# Antibody Fv design against a bacterial nucleotidyl transferase domain protein

The target is a bacterial polymerase nucleotidyl transferase domain-containing protein, possibly a single domain of it.

Target (residues written without a prefix): MPETKIIEVVKELNKIVKESYEGFIGSYLYGSQVKGTAHKESDIDIVLLFNSELTHRQERDLAGIIGNVEYKYDVFIDYHPYTMQQLKRNPFYYESVVEEGKYFDREAA

Starting Fv (heavy chain H: and light chain L:, each numbered sequentially): VH: QVQLVQSGAEVAKPGTSVKLSCKASGYTFTNYLIQWVKQRPGQGLEWIGTINPRSGLIGYAQKFQGKATLTADKSSKTVYMHLSSLASEDSAVYYCAREPYRRKNRGDYWGQGTSVTVSS VL: DIVMTQSHLSMSTSLGDPVSITCKASQDIGYALAWYQQKPGQSPRRLIYSRRNRFIGVPDRFTGSGAGTDFTFTISSVQAEDLAVYYCQQDFDLPFTFGGGTKLEIK

Structure prediction before any mutation:
Amino acid sequence: MPETKIIEVVKELNKIVKESYEGFIGSYLYGSQVKGTAHKESDIDIVLLFNSELTHRQERDLAGIIGNVEYKYDVFIDYHPYTMQQLKRNPFYYESVVEEGKYFDREAA
Amino acid sequence: QVQLVQSGAEVAKPGTSVKLSCKASGYTFTNYLIQWVKQRPGQGLEWIGTINPRSGLIGYAQKFQGKATLTADKSSKTVYMHLSSLASEDSAVYYCAREPYRRKNRGDYWGQGTSVTVSS
Amino acid sequence: DIVMTQSHLSMSTSLGDPVSITCKASQDIGYALAWYQQKPGQSPRRLIYSRRNRFIGVPDRFTGSGAGTDFTFTISSVQAEDLAVYYCQQDFDLPFTFGGGTKLEIK
């Protein structure tokens, strides 16, 4: 089931990001994950929650981490590094991500 | 087959109000947001507001606060937009559109538009 | 309000040529940018969400790129049916503002 593989992807991503980013709080898995798509090419929608906005260099480094995980698991990850304040600016997105998504805290690796 | 069918054209006098409808079919009504967009003749698109039929959450552009009121009726699978205190600048085509609520890579569907003409 | 600026009101191109349309946000919106197409006499249609993701049924000649404040929408090989006005919209923060539109004309 894609659901099991998806959980493994999120937990590994949490582990790597936790080790590289002191301000990392946890991640939200949202979007199509509850249904799973019929295709191998289905997106994994993740918000990576941070206590402060990432710098340009930090965002670039994060993209490398995402790419390595994408390659290892043969998945596509549609990711967004946000603070909680940024998430709250779009209340519809906040509903989708925070209220309806699955939370994996920093230690859920 | 996903469809959004909007109510017919309206001709109204200044200072009155109209209520526009957007009836959804072919999908689970409460799984998608509905946005409303205004387009005056020869002009661009203007976001009015968005409603989540499941939670009742609504967001409006500041310009339309007090002008537009969005509601949703789950039993009829219909979203309504009430426009009050009509003025000439409210003459426009008004579109409803389904926003992907949980799945951003799903199809994009729009109503056919409702023309509102405010004339004295 | 976040202002979305499309610097070109119109652009003219030839069939088969590439074309790029730009959109600038007045503040950093991350990836929260969508691209819309409106053909003459028709309702709008969203082609791209989250800066680069195509909706189902959107041809792969339509691509999006950018982040932060600067975004680009590209048609790799313009077809006759691409005659339309193209709009960007941000959904980072309320209100979810549109750009002014860029009309694509085919020579």

All structures and effects here come from a prediction model, and real binding may differ.

Trial 1. H:I51→T/H:N52→G/H:L57→I gives much lower predicted affinity than the starting design, which remains the incumbent. All three positions lie in CDR-H2. H:I51 only grazes the target's F92, but H:N52 packs on that ring and hydrogen-bonds to E95, while H:L57 lies against P91, F92 and E95. Glycine removes the hydrogen-bonding side chain, and isoleucine branches closer to the backbone than leucine. Either could loosen the fit, but the variant has no reliable pose to examine.

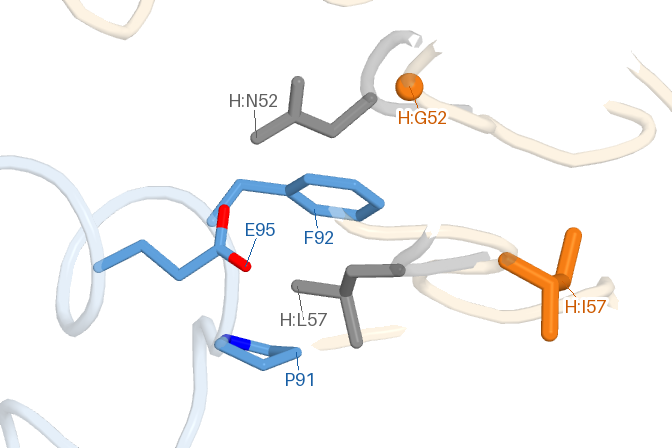
H:L57→I and H:N52→G laid onto the incumbent's pose near P91, F92 and E95, with old side chains gray, new ones orange and target residues blue. The close-ups each come from a single predicted structure, whose polar contacts are dashed; the text counts only contacts that most of the models share.

Trial 2. With H:R103→Y/L:L94→F, predicted affinity is far lower. In the incumbent, H:R103 in CDR-H3 rests against K35, and L:L94 in CDR-L3 against P91. Both mutations put a rigid ring in place of a more flexible side chain, which may crowd the interface. The model cannot place this variant confidently, so the responsible mutation is unknown.

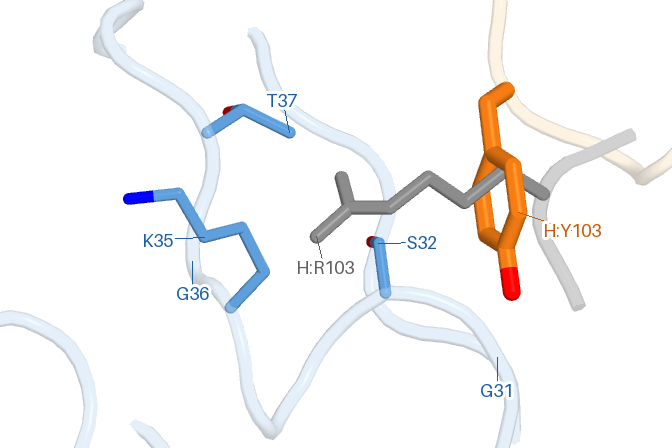
H:R103→Y overlaid on the incumbent's pose beside target G31, S32, K35, G36 and T37.

Trial 3. H:N52→Y/H:L57→R/L:L94→D also leaves predicted affinity much lower. The original residues all touch P91 or F92, a nonpolar patch on a target helix. The variant swaps the leucines for charged residues and the small amide that bonds to E95 for a bulky ring. Burying charge against proline and phenylalanine is probably costly, although again no dependable pose shows what happens.

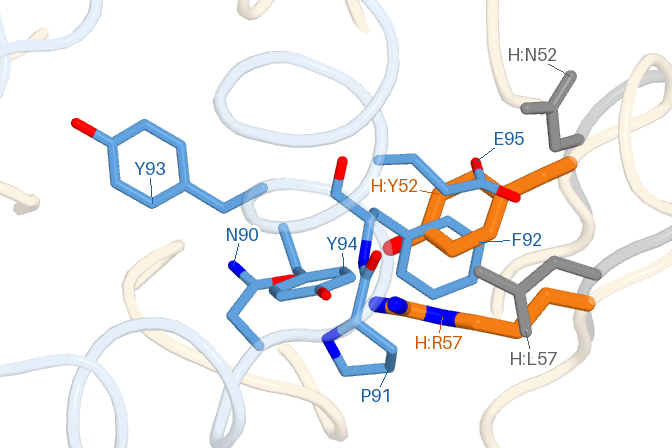
H:L57→R and H:N52→Y superimposed on the incumbent's pose, with target N90 through E95.

Trial 4. Predicted affinity is lower for H:T50→V/H:R54→H/L:F92→N. Valine at H:50 packs on the target's F92 as threonine did. The shorter, mostly neutral histidine at H:54 gives up arginine's salt bridge and scarcely reaches E100. In CDR-L3, L:F92 lay against Q86 and R89, whereas asparagine only brushes R89 and N90. The pose shifts: H:N52 leaves F92, L:Y31 leaves H80, and H:R102 trades E100 for Y82 and Y93. The lost charge pair at H:54 and the lost ring at L:92 are both plausible causes.

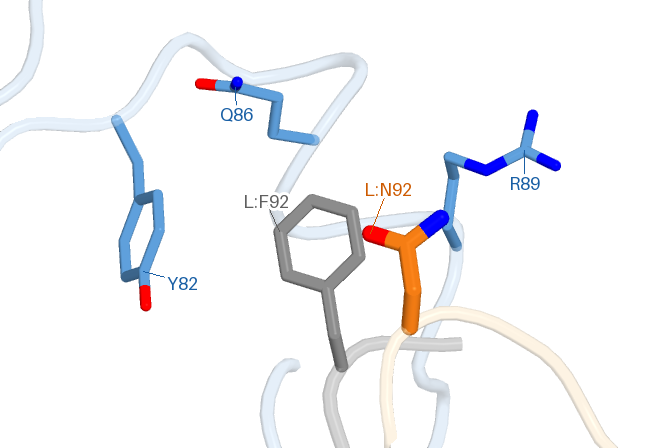
L:F92→N with target Y82, Q86 and R89.

Trial 5. H:L57→I/L:R52→W lowers predicted affinity. Isoleucine keeps leucine's contact with F92 but loses P91 and E95, suggesting that shape matters here as well as hydrophobicity. In CDR-L2, L:R52 was only marginally in contact with F76, and tryptophan finds no steady partner. The pose moves, and H:R102 again exchanges E100 for Y93. The thinner packing at H:57 is a likely contributor, though it is not tested alone.

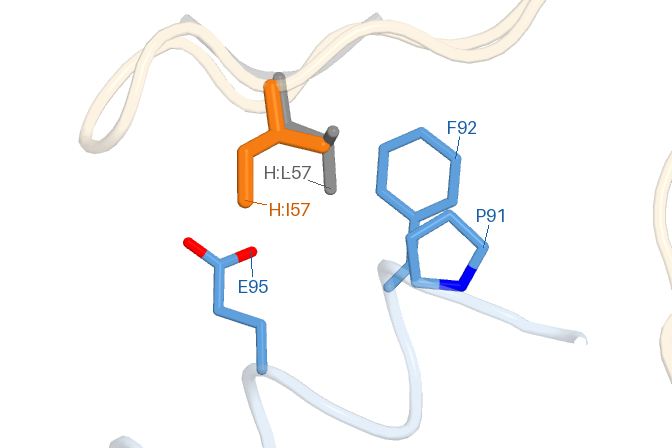
H:L57→I beside target P91, F92 and E95.

Trial 6. H:I58→L/L:L94→V leaves predicted affinity about the same, so the incumbent stays. Either residue at H:58 just grazes F92, and valine at L:94 still packs on P91. Elsewhere, H:N52 loses its packing on F92 and L:D28 comes near the like-charged E53, with little net effect. A smaller aliphatic side chain appears sufficient against P91.

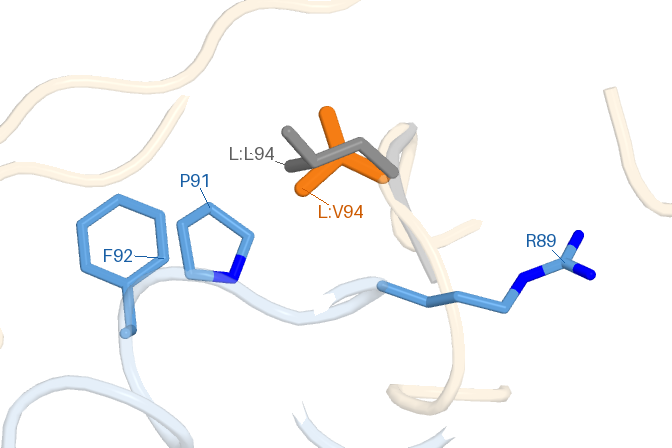
L:L94→V with target R89, P91 and F92.

Trial 7. Predicted affinity is higher with L:I29→V/L:D93→S, and this variant becomes the incumbent. Neither residue at L:29 in CDR-L1 contacts the target steadily. L:D93 packed on R89 without forming the salt bridge their charges might suggest, while serine both packs and hydrogen-bonds there. L:Q27 also gains a hydrogen bond to R89, and the backbones of L:L94 and R89 now pair. The smaller serine may let CDR-L3 settle closer, though an indirect effect of L:V29 is possible.

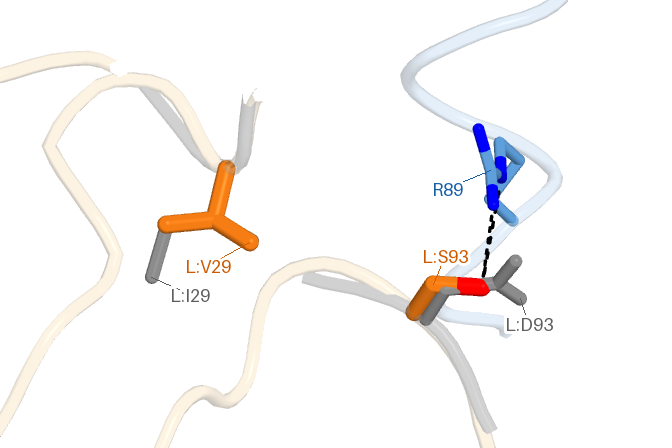
L:D93→S and L:I29→V with target R89.

Trial 8. H:R102→G/L:G30→M makes predicted affinity higher again, and both mutations are carried forward. H:R102 had a salt bridge to E100 but also pressed against the positively charged K35. Glycine removes attraction and repulsion together, lying lightly against Y30, G31, S32, D45 and S96. In CDR-L1, methionine packs on Y82 and Q86 where glycine had no steady contact. H:R106 gains a hydrogen bond to the T37 backbone, while L:Q27 loses its bond to R89. Charge relief, new packing or both could account for the gain.

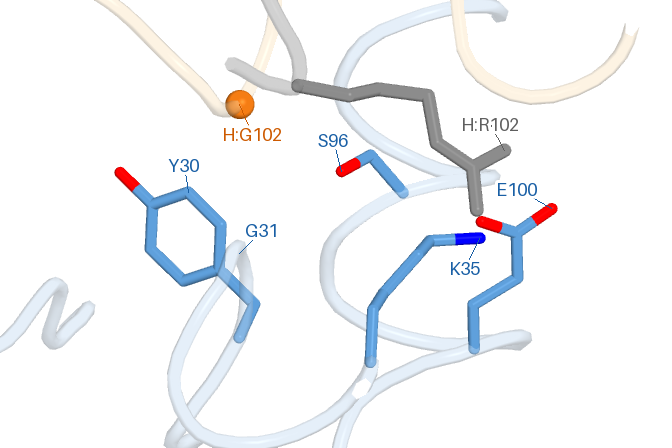
H:R102→G among target Y30, G31, K35, S96 and E100.

Trial 9. H:Y101→S/H:K104→R produces no clear change in predicted affinity and is not kept. Within CDR-H3, tyrosine's packing on S96 gives way to a faint serine contact with K35. H:K104 formed a salt bridge with D78, but arginine instead packs on and hydrogen-bonds to T37. H:R103 picks up a salt bridge with D43, and H:R106 releases T37. The loop seems to exchange one set of partners for another of similar value.

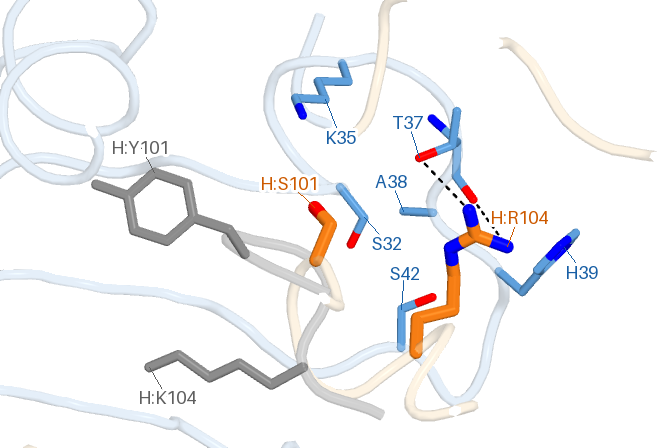
H:K104→R and H:Y101→S, with the incumbent laid onto the variant's pose, near target S32, K35, T37, A38, H39 and S42.

Trial 10. For H:L57→W/H:Y101→V/L:F92→E, predicted affinity is lower. Tryptophan covers P91 and F92 but misses E95, and valine retains the packing on S96. Glutamate at L:92 forms a salt bridge with R89 and a hydrogen bond to Y82, yet loses phenylalanine's contact with Q86. H:R103 and L:D28 gain hydrogen bonds, while L:S93 and H:R106 lose theirs. The new polar contacts may not repay the cost of desolvating a carboxylate, or tryptophan may simply fit poorly.

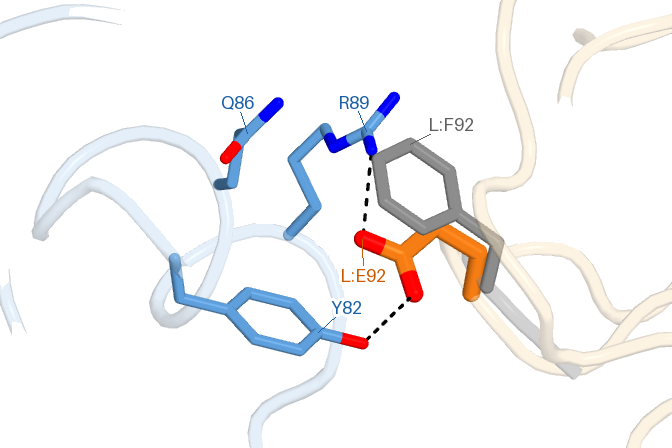
L:F92→E against target Y82, Q86 and R89.

Trial 11. H:K104→R/L:M30→L/L:Y31→S yields higher predicted affinity and replaces the incumbent. Lysine paired only with D78, whereas arginine's broad guanidinium group bridges D45 and D78 on the target's strands. Leucine at L:30 keeps the packing on Y82, though not Q86. At L:31, tyrosine's hydrogen bond to E59 is replaced by one from serine to H80. L:Q27 regains R89, and H:R106 loses T37. The same arginine went to T37 in trial 9, so its placement seems to depend on the surrounding residues, and no single mutation can take the credit.

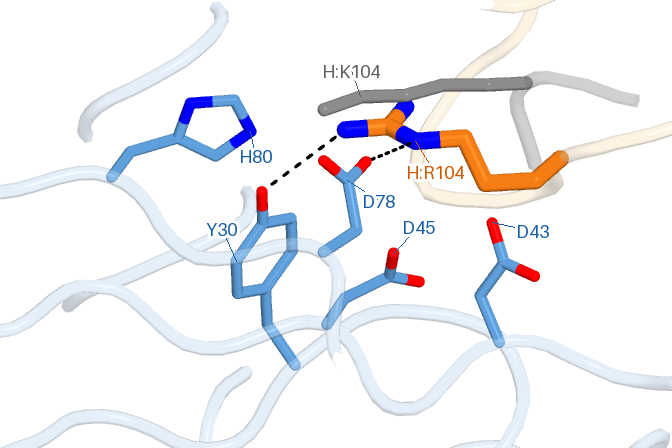
H:K104→R with target Y30, D43, D45, D78 and H80.

Trial 12. H:L57→Y/H:Y101→F/L:F92→Y results in lower predicted affinity. Tyrosine at H:57 packs on P91 and F92 but, like isoleucine and tryptophan, misses E95. In this incumbent H:Y101 packs on S96 and E100 and hydrogen-bonds to the latter; phenylalanine lacks the hydroxyl and moves to F92 and Y93. Tyrosine at L:92 preserves the contacts with Y82, Q86 and R89, although L:Q27 loses its hydrogen bond. The recurring loss at H:57 makes that position a reasonable suspect.

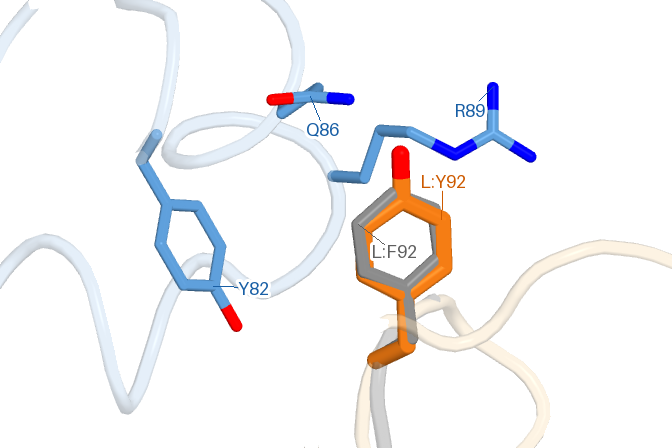
L:F92→Y next to target Y82, Q86 and R89.

Trial 13. Predicted affinity is essentially unchanged by H:Y101→S/L:L94→V, and the incumbent stands. Valine preserves both the packing on P91 and the backbone hydrogen bond with R89. Serine gives up tyrosine's contacts with S96 and E100 and only skims K35. Those contacts apparently add little, which makes their loss a weak explanation for trial 12.

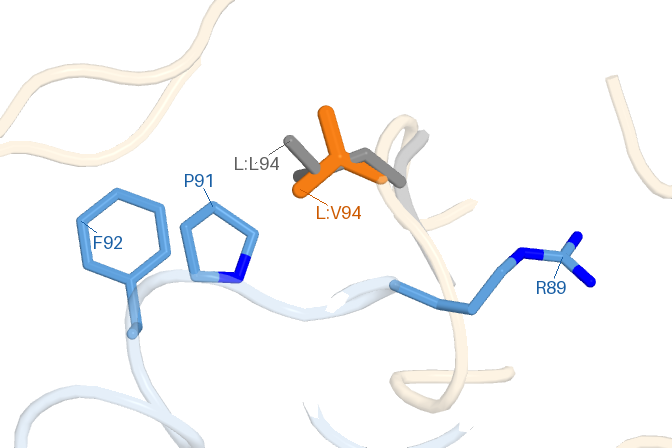
L:L94→V alongside target R89, P91 and F92.

Trial 14. H:Y101→S/L:F55→S leaves predicted affinity level with the incumbent's and is not adopted. Serine at H:101 again loses E100 and makes only glancing contact with K35 and S96. Neither residue at L:55 in CDR-L2 engages the target steadily. H:R104 also loses its salt bridges to D45 and D78. The contacts do not explain why this costs so little, which cautions against treating those bridges as essential.

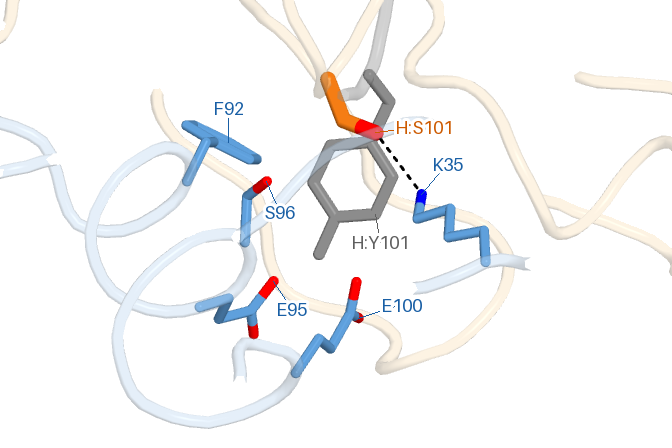
H:Y101→S with target K35, F92, E95, S96 and E100.

Trial 15. With H:E99→T/H:Y101→S, predicted affinity again holds about steady, and the incumbent is retained. H:99 in CDR-H3 has no lasting target contact as either glutamate or threonine. Serine at H:101 replaces tyrosine's packing and its bond to E100 with a backbone hydrogen bond to S96. The position evidently tolerates a small polar residue.

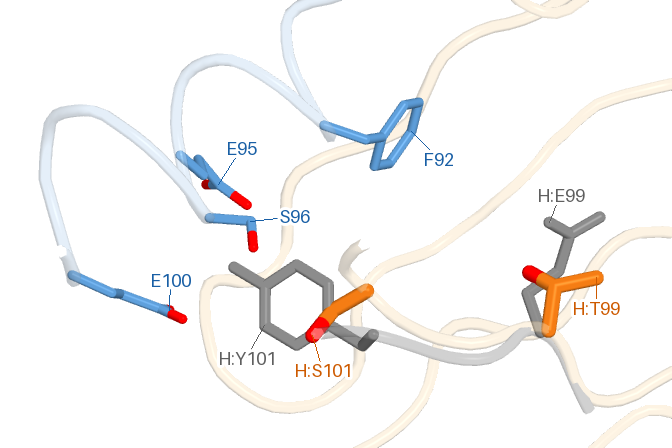
H:Y101→S and H:E99→T near target F92, E95, S96 and E100.

The best design is the variant from trial 11, with a confidently modelled interface and much higher predicted affinity than the start. Relative to the start, it carries H:R102→G/H:K104→R/L:I29→V/L:G30→L/L:Y31→S/L:D93→S.

Final Fv: VH: QVQLVQSGAEVAKPGTSVKLSCKASGYTFTNYLIQWVKQRPGQGLEWIGTINPRSGLIGYAQKFQGKATLTADKSSKTVYMHLSSLASEDSAVYYCAREPYGRRNRGDYWGQGTSVTVSS VL: DIVMTQSHLSMSTSLGDPVSITCKASQDVLSALAWYQQKPGQSPRRLIYSRRNRFIGVPDRFTGSGAGTDFTFTISSVQAEDLAVYYCQQDFSLPFTFGGGTKLEIK

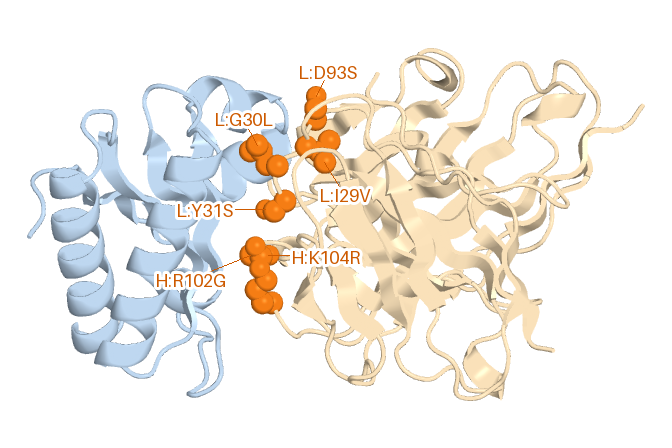
The final complex, with the target pale blue, the binder pale orange and side chains that differ from the start as orange spheres.

The predictions favor a close nonpolar fit around the target's P91 and F92, supplied by H:L33, H:T50, H:L57, L:F96 and leucine or valine at L:94. At the edge of this patch, H:N52 and H:S55 hydrogen-bond to E95, and H:R54 pairs with E100. Along Y82, Q86 and R89, they favor phenylalanine at L:92, an aliphatic side chain at L:30 and a small hydrogen-bonding residue at L:93. The best design also places serine at L:31 against H80, glycine at H:102 and arginine at H:104 toward D45 and D78, though those salt bridges appear dispensable. H:101 accepts tyrosine or serine.

The predictions argue against replacing H:N52, H:L57 or L:F92, putting a ring or charge at L:94, and keeping a positive charge at H:102 beside K35. Mutations were always tested in combination, so these preferences are inferred from patterns across trials.